Researcher: An aspartate in one strand of the target, a bacterial DUF2442 domain-containing protein, meets the starting 85-residue minibinder through both hydrogen bonds and a salt bridge.

The target sequence is MFTPVKVVALDNYRLWIEYADGVKGEVDLTYLVGKGVFSLWNDYSVFEKVYIGEGGEIIWNDRVDLCPDALYLKITGKRPDEVFPTLYKGKMYA

The starting binder is PPTIEERLEEARLLGEISHREARALKRAARFVEEGEPLSRAEKERILRVASDYLGRPPPPSPEAVSDEEVREMILEVLREIGIIR

Folding the sequences together gives this model.
């Protein structure tokens, strides 16, 4: 798990995030807006109140969260299977 | 092929679903794929996630929905988010 150390809500559903290893950048979260629990972001003040949870989760308003590794992967351009090789334990893939 | 649970883990790591939703849906996948019975609390959490994705009011209680109805709702959610066809 990659450890976030700073998170800031920007305009237009963008998030600035920094990790303990020095990785940092912006993530565009517009693709989630209105989907499932992310419909709570329709009130932008909910999006603005983002913080880092005790377990490193990225949390909005105690009700919406994202995996911090997901944001790390987006910033670095890596795929989940490149970083987590056991993702598909029953994997028959060559 | 990847299991529903593995596809949900990938979706979580791609940031396509919330971390909390992914947990509820991975539990739902074991119910659908393996028949592992749901506790009342598990059913309630799954029904809330389904309500969010399907745009339906949540049922008044878990008892108002049969396990067969819960199964169909789970499959509908999994199709909506693109985990299954």
């Amino acid at each position: 798990m990659f450890t976030p150390v700073k998170v800031v809500a920007l305009d237009n559903y963008r998030l600035w995030i920094e990790y303990a290893d020095g990785v940092k950048g912006e993530v565009d979260l517009t693709y989630l807006v209105g989907k499932g629990v992310f419909s709570l972001w329709n009130d932008y003040s909910v999006f603005e109140k983002v913080y880092i949870g005790e377990g490193g989760e990225i949390i909005w308003n105690d009700r919406v969260d994202l995996c911090p590794d997901a944001l790390y992967l987006k910033i670095t351009g890596k795929r989940p299977d490149e970083v987590f090789p056991t993702l598909y334990k029953g994997k028959m893939y060559a | 092929p990847p299991t529903i649970e593995e596809r949900l883990e990938e979706a979580r790591l791609l940031g396509e679903i919330s971390h909390r939703e992914a947990r509820a849906l991975k539990r739902a996948a074991r119910f659908v794929e393996e028949g592992e019975p749901l506790s009342r609390a598990e059913k309630e959490r799954i029904l809330r996630v389904a309500s969010d994705y399907l745009g339906r009011p949540p049922p008044p209680s878990p008892e108002a929905v049969s396990d067969e109805e819960v199964r169909e709702m789970i499959l509908e959610v999994l199709r909506e988010i693109g985990i299954i066809r």

Modeller: The structures and binding outcomes here are all computed, and none of these binders has been made or tested. That aspartate is target D65, which engages binder H19 and R20 in helix 2. The binder's helix 1 lies against target P80, F84, L87 and Y88, and its helix 3 reaches target G36.

Researcher: The first step is E9A with E21W. Binder E9 rests on target L87, and binder E21 hydrogen-bonds to the backbone of target V37. If I order this variant, should I expect better or worse binding?

Modeller: Neither; it is predicted to be about the same, so the start remains the running best. Both new side chains only graze the target. Binder R20 loses its salt bridge but gains contacts with target R63, so gains may offset losses.

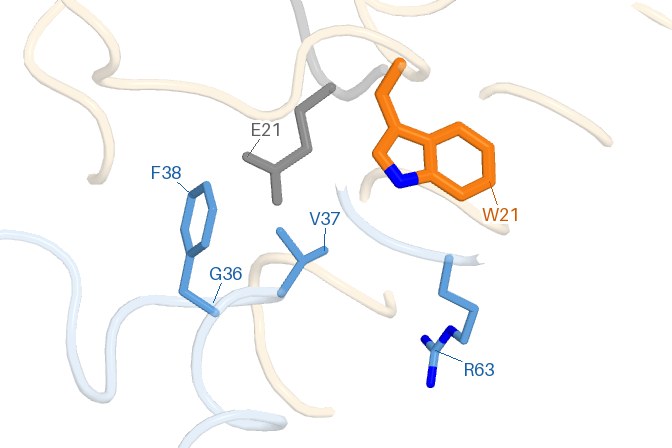
Binder E21W near target V37 and R63, with the old side chain gray, the new one orange and target residues blue. Only one of the repeated predictions is pictured each time, with dashes for its possible hydrogen bonds; the discussion ignores those that don't recur across predictions.

Researcher: In helix 1, binder E10 touches target L87 and hydrogen-bonds to Y88, while binder L13 sits against target P80 and F84. Which binds more tightly, E10L with L13E or the running best?

Modeller: The running best, by a wide predicted margin. The variant cannot be placed reliably on the target. Putting a charge into a hydrophobic patch is a plausible cause, though losing the E10 hydrogen bond could also matter.

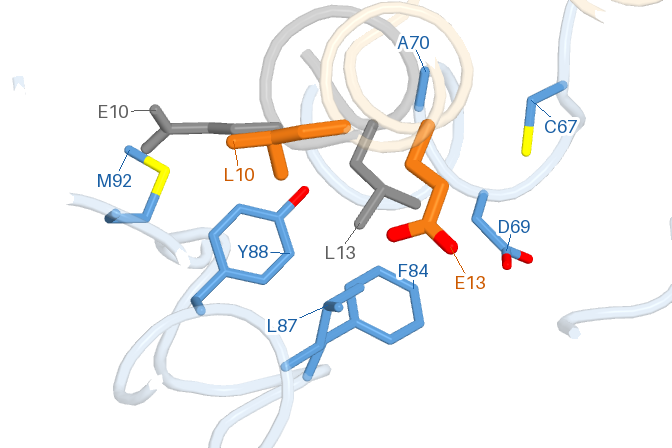
Binder L13E and E10L, with target residues including F84, L87 and Y88.

Researcher: E10V replaces that same glutamate, and I17W replaces a loop residue that brushes target F38 and L66. Does the pair help or hurt?

Modeller: It hurts badly in the prediction, and no dependable bound arrangement emerges. Valine cannot make the glutamate's hydrogen bond, and tryptophan may crowd the loop, but their effects cannot be separated.

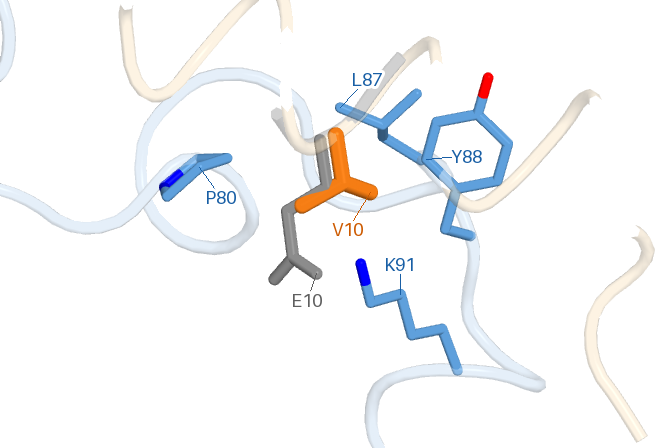
Binder E10V, with target P80, L87, Y88 and K91.

Researcher: Would H19S with S39Y be a stronger or weaker candidate? Binder H19 bonds through its backbone to target D65 and leans on L66. Binder S39, in a loop, has no steady target contact.

Modeller: Stronger, the prediction suggests, and both substitutions enter the running best. Binder S19 only skims target D65, L66 and C67, while binder S18 settles against D65. A smaller side chain may let this segment sit more comfortably, though a contribution from Y39 cannot be excluded.

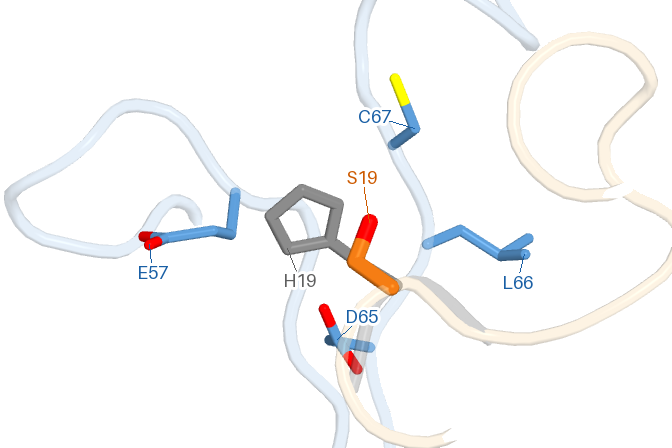
Binder H19S, with target E57, D65, L66 and C67.

Researcher: I'm considering ordering E16I with R20H. Binder E16, in a loop, grazes target Y31 and L32. Binder R20 hydrogen-bonds to target D62 and D65 and lies along R63. Is binding better or worse?

Modeller: Much worse; predicted binding drops sharply. Binder I16 makes only glancing contacts, H20 loses the bond to the target D62 backbone, and helix 1 loses contacts too. Histidine may lack the reach of arginine, though I16 could share the blame.

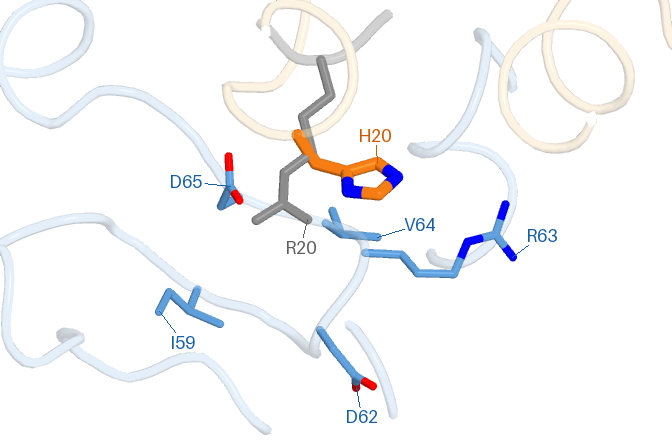
Binder R20H, with target residues including D62, R63 and D65.

Researcher: Compare P2D plus L14F with the running best, where binder P2 has no steady partner. Binder L14 touches target P80, and its backbone bonds to target K74. Which binds more tightly?

Modeller: The running best is predicted to, by far. Binder D2 gains a salt bridge to target K91, and binder F14 still meets target P80, but the K74 bond and contacts from binder E9 and L13 disappear. The bulkier ring may displace helix 1.

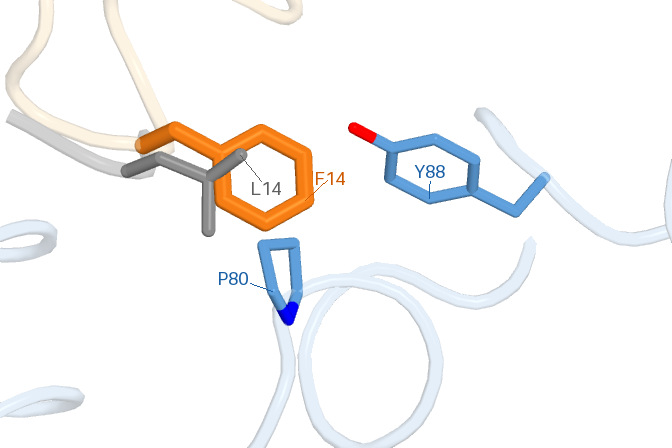
Binder L14F, with target P80 and Y88.

Researcher: Does L13A with D52G help or hurt? Binder L13 covers target P80 and F84. Binder D52, in helix 3, touches target G36 and V37 and forms a salt bridge with R63.

Modeller: It hurts predicted binding greatly, leaving the binder's placement uncertain. Both substitutions strip away interface side chains, and glycine may also loosen the helix, so either could be responsible.

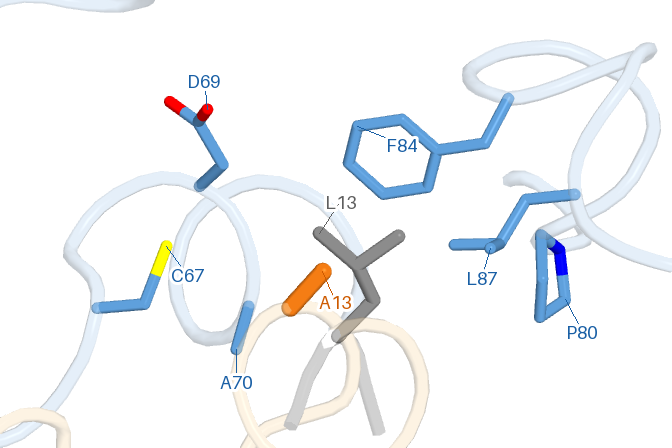
Binder L13A, with target residues including P80, F84 and L87.

Researcher: D52L replaces the same aspartate, and Y53T replaces its neighbour, which rests on target G36. Is that pair a stronger or weaker candidate?

Modeller: Weaker, as modelled. Binder L52 still touches target V37 but has no salt bridge, and binder T53 hardly reaches G36. Binder E21 also loses its bond to V37. Removing both a charge and a ring probably loosens this side of the interface.

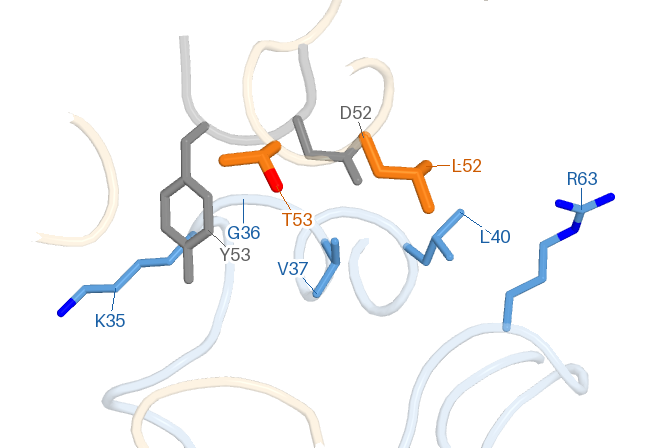
Binder D52L and Y53T, with target residues including G36, V37 and R63.

Researcher: P60E changes a binder loop residue with no lasting target contact. Would I be ordering a better or worse binder?

Modeller: Worse; computed binding drops. E60 has no steady partner either, yet binder L13 loses target P80 and binder L14 loses its bond to target K74. Local contacts don't explain this; perhaps proline's rigidity supports the fold.

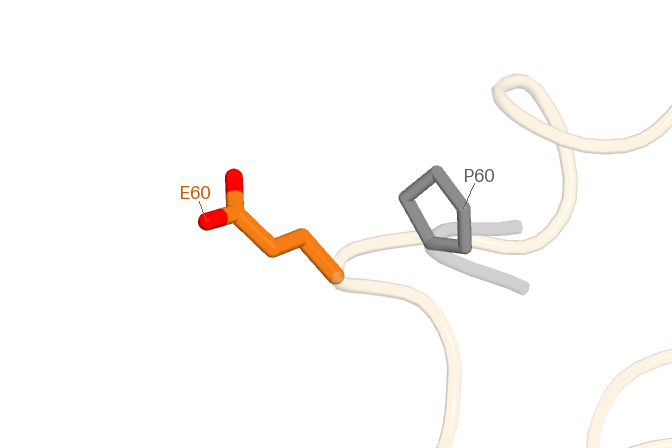
Binder P60E, with no target residue close enough to be drawn.

Researcher: Next is I17W with R48K. Binder I17 lightly touches target F38 and L66, and binder R48, in helix 3, just reaches target R63. Does the variant or the running best bind more tightly?

Modeller: The running best, with a large predicted gap. The variant has no trustworthy docked position. Both variants containing W17 fare this way, which suggests crowding in the loop, although neither isolates that substitution.

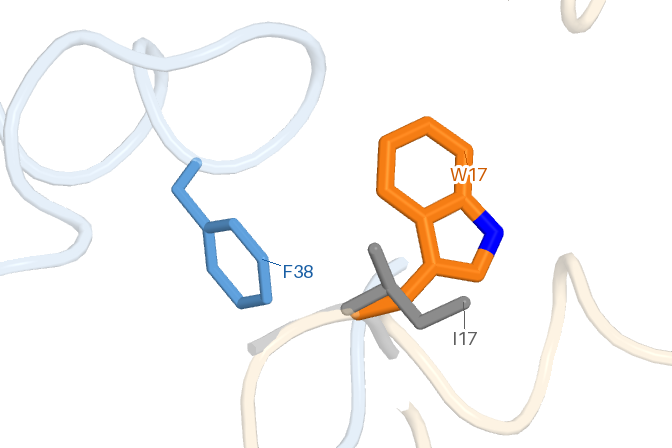
Binder I17W, with target F38.

Researcher: Does E21R with D52M help or hurt? Binder E21 bonds to the target V37 backbone, and binder D52 pairs with target R63.

Modeller: It is predicted to hurt a great deal. Both interactions vanish, leaving binder R21 just brushing target R63 and binder M52 just brushing target V37. Removing acids and adding a positive charge beside a target arginine is probably unfavorable.

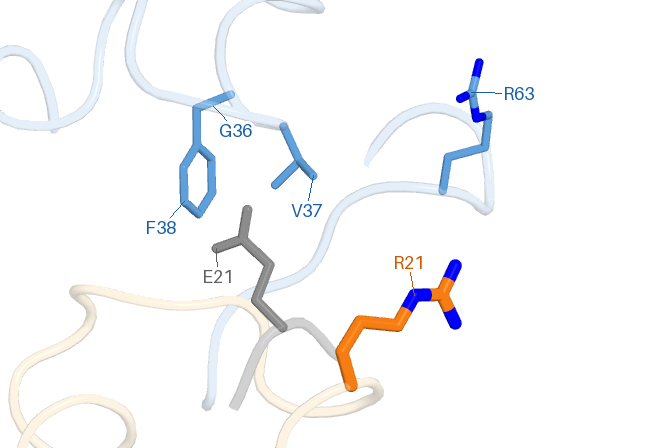
Binder E21R, with target G36, V37, F38 and R63.

Researcher: Would Y53V with S61P be stronger or weaker? Binder Y53 lies on target G36, while binder S61 is a loop residue without a steady partner.

Modeller: Weaker, it seems from the prediction. Neither new residue holds a target contact, and binder S18, E21 and D52 all lose contacts. Valine may be too short to replace the ring, though the proline's effect is unknown.

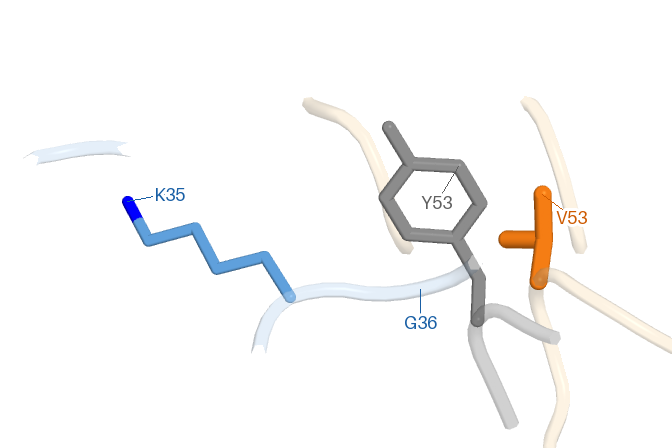
Binder Y53V, with target K35 and G36.

Researcher: Suppose I order Y53I alone, changing only that ring over target G36. Better or worse?

Modeller: Worse; binding is expected to fall. Binder I53 scarcely meets G36, and the same neighbouring contacts go. Glycine has no side chain and leaves its backbone exposed, which a flat ring probably covers better than a branched chain does.

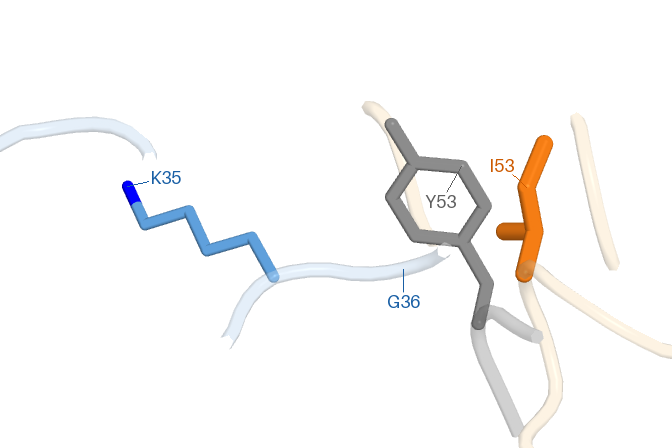
Binder Y53I, with target K35 and G36.

Researcher: Compare I17V plus S19A with the running best. Binder I17 skims target F38 and L66, and binder S19 skims target D65, L66 and C67. Which binds more tightly?

Modeller: The running best does, in the prediction. V17 keeps the same light contacts, while binder A19 and S18 gain hydrogen bonds to target D65, though S18 no longer nestles against it. The contacts don't readily explain the drop.

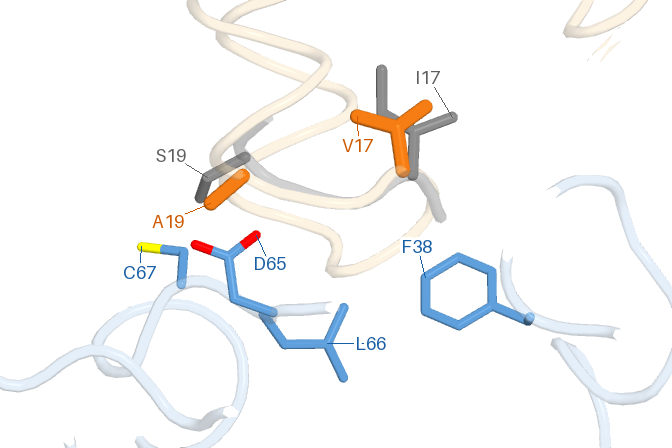
Binder S19A and I17V, with target F38, D65, L66 and C67.

Researcher: Y53L puts leucine in place of the tyrosine on target G36. Does it help or hurt?

Modeller: It hurts modelled binding. Binder L53 makes only faint contact with G36, and nothing is lost elsewhere. Since leucine suits helices well, the missing ring is a likelier cause than a disturbed helix.

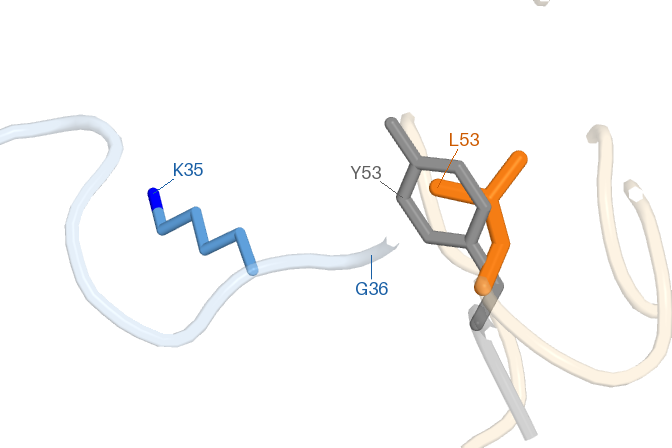
Binder Y53L, with target K35 and G36.

Researcher: Is E6V with V32I a stronger or weaker candidate? Binder E6, in helix 1, now only grazes target L87 and K89. Binder V32, in helix 2, has no steady target contact.

Modeller: Stronger, by prediction, and both are carried into the running best. Binder V6 sits against target Y88 and K91, while binder P1 and P2 engage target Y93 and M92, respectively. Valine plausibly suits the aromatic ring and the lysine's hydrocarbon stem, but I32 may contribute indirectly.

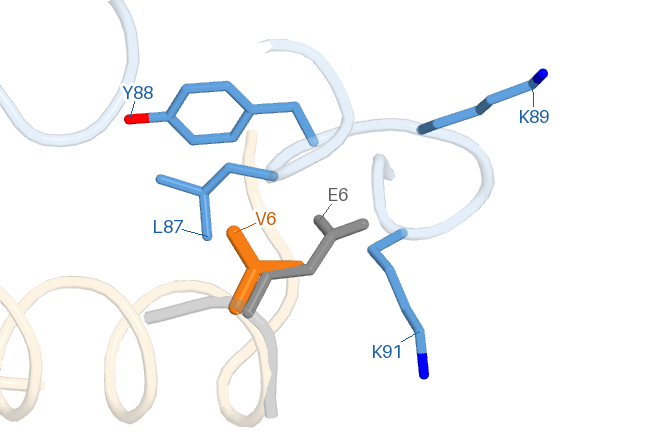
Binder E6V, with target L87, Y88, K89 and K91.

Researcher: I'm weighing an order for T3S with E10R. Binder T3, in the N-terminal loop, hydrogen-bonds to target K91 and touches Y93. Binder E10 bonds to target Y88. Better or worse?

Modeller: Worse; predicted binding declines. Binder R10 touches target L87 and Y88 but bonds to the L87 backbone instead. Binder S3 has no steady contact, and P1 and P2 lose contacts too. Either the lost Y88 bond or the looser terminus could account for it.

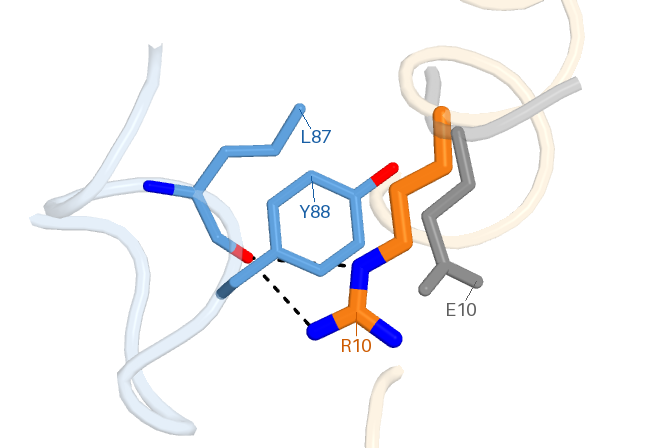
Binder E10R, with target L87 and Y88.

Researcher: Y53W replaces the tyrosine resting on target G36 with tryptophan. Which binds more tightly, this variant or the running best?

Modeller: The Y53W variant, by a large predicted margin, and it becomes the running best. Binder W53 spans target K35 as well as G36. The broader ring probably covers more of that loop, and the gain comes despite binder P1 and T3 losing backbone bonds to the target.

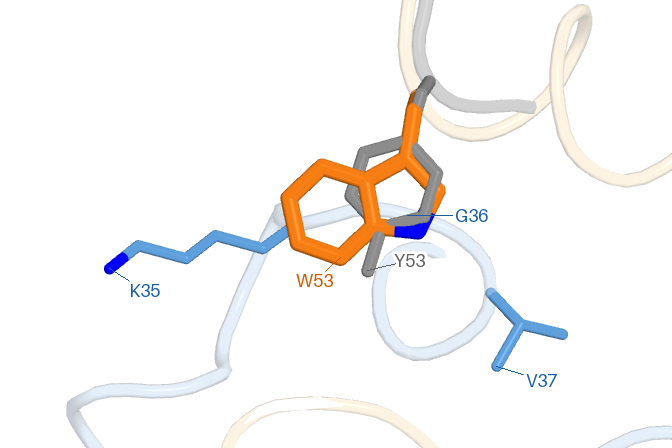
Binder Y53W, with target K35, G36 and V37.

Researcher: Binder S19 now hydrogen-bonds to target D65 through both backbone and side chain. Does S19D help or hurt?

Modeller: It hurts, according to the prediction. Binder D19 keeps the backbone bond and touches target C67, but it loses the side-chain bond and puts a negative charge beside D65. Repulsion is the likely cost.

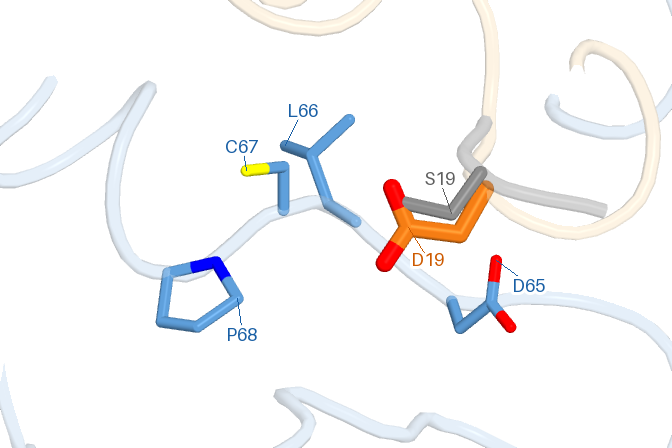
Binder S19D, with target D65, L66, C67 and P68.

Researcher: Which design comes out best overall?

Modeller: The one carrying E6V, H19S, V32I, S39Y and Y53W. It is predicted to bind far better than the start, and its interface is modelled with confidence.

Its sequence is PPTIEVRLEEARLLGEISSREARALKRAARFIEEGEPLYRAEKERILRVASDWLGRPPPPSPEAVSDEEVREMILEVLREIGIIR

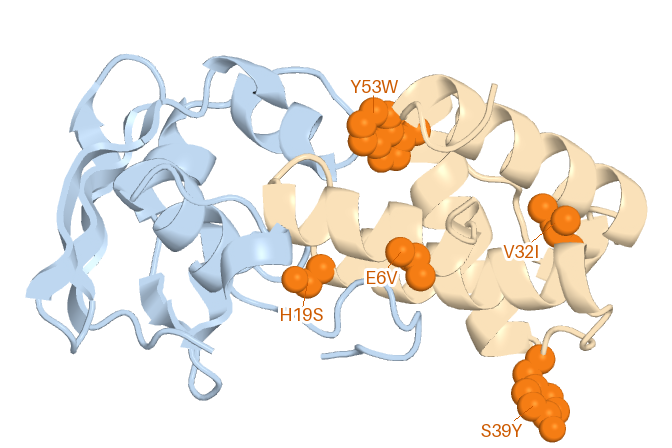
The whole final complex, with the target pale blue, the binder pale orange and side chains that differ from the start as orange spheres.

Researcher: What does this target want from a binder?

Modeller: Most clearly, the predictions favor a broad aromatic ring at binder position 53, over target K35 and G36. Tryptophan beats tyrosine, which beats leucine and isoleucine. Nearby they appear to favor acids, with binder E21 bonding to the target V37 backbone and binder D52 pairing with target R63. At target D65 they favor a small, neutral hydrogen-bond donor, binder S19, followed by the long, positive R20.

Along helix 1, the favored design sets hydrophobic V6, L13 and L14 against the target patch of P80, F84, L87 and Y88, with binder E10 bonding to Y88. The preferences in this helix and at binder positions 20, 21 and 52 come from paired substitutions, so they are less certain.

The predictions argue against aliphatic side chains at binder position 53, aspartate at 19 and glutamate in place of P60, even though that proline has no steady target contact. More tentatively, they argue against a charged or tiny residue at 13 and added bulk at 14 or 17.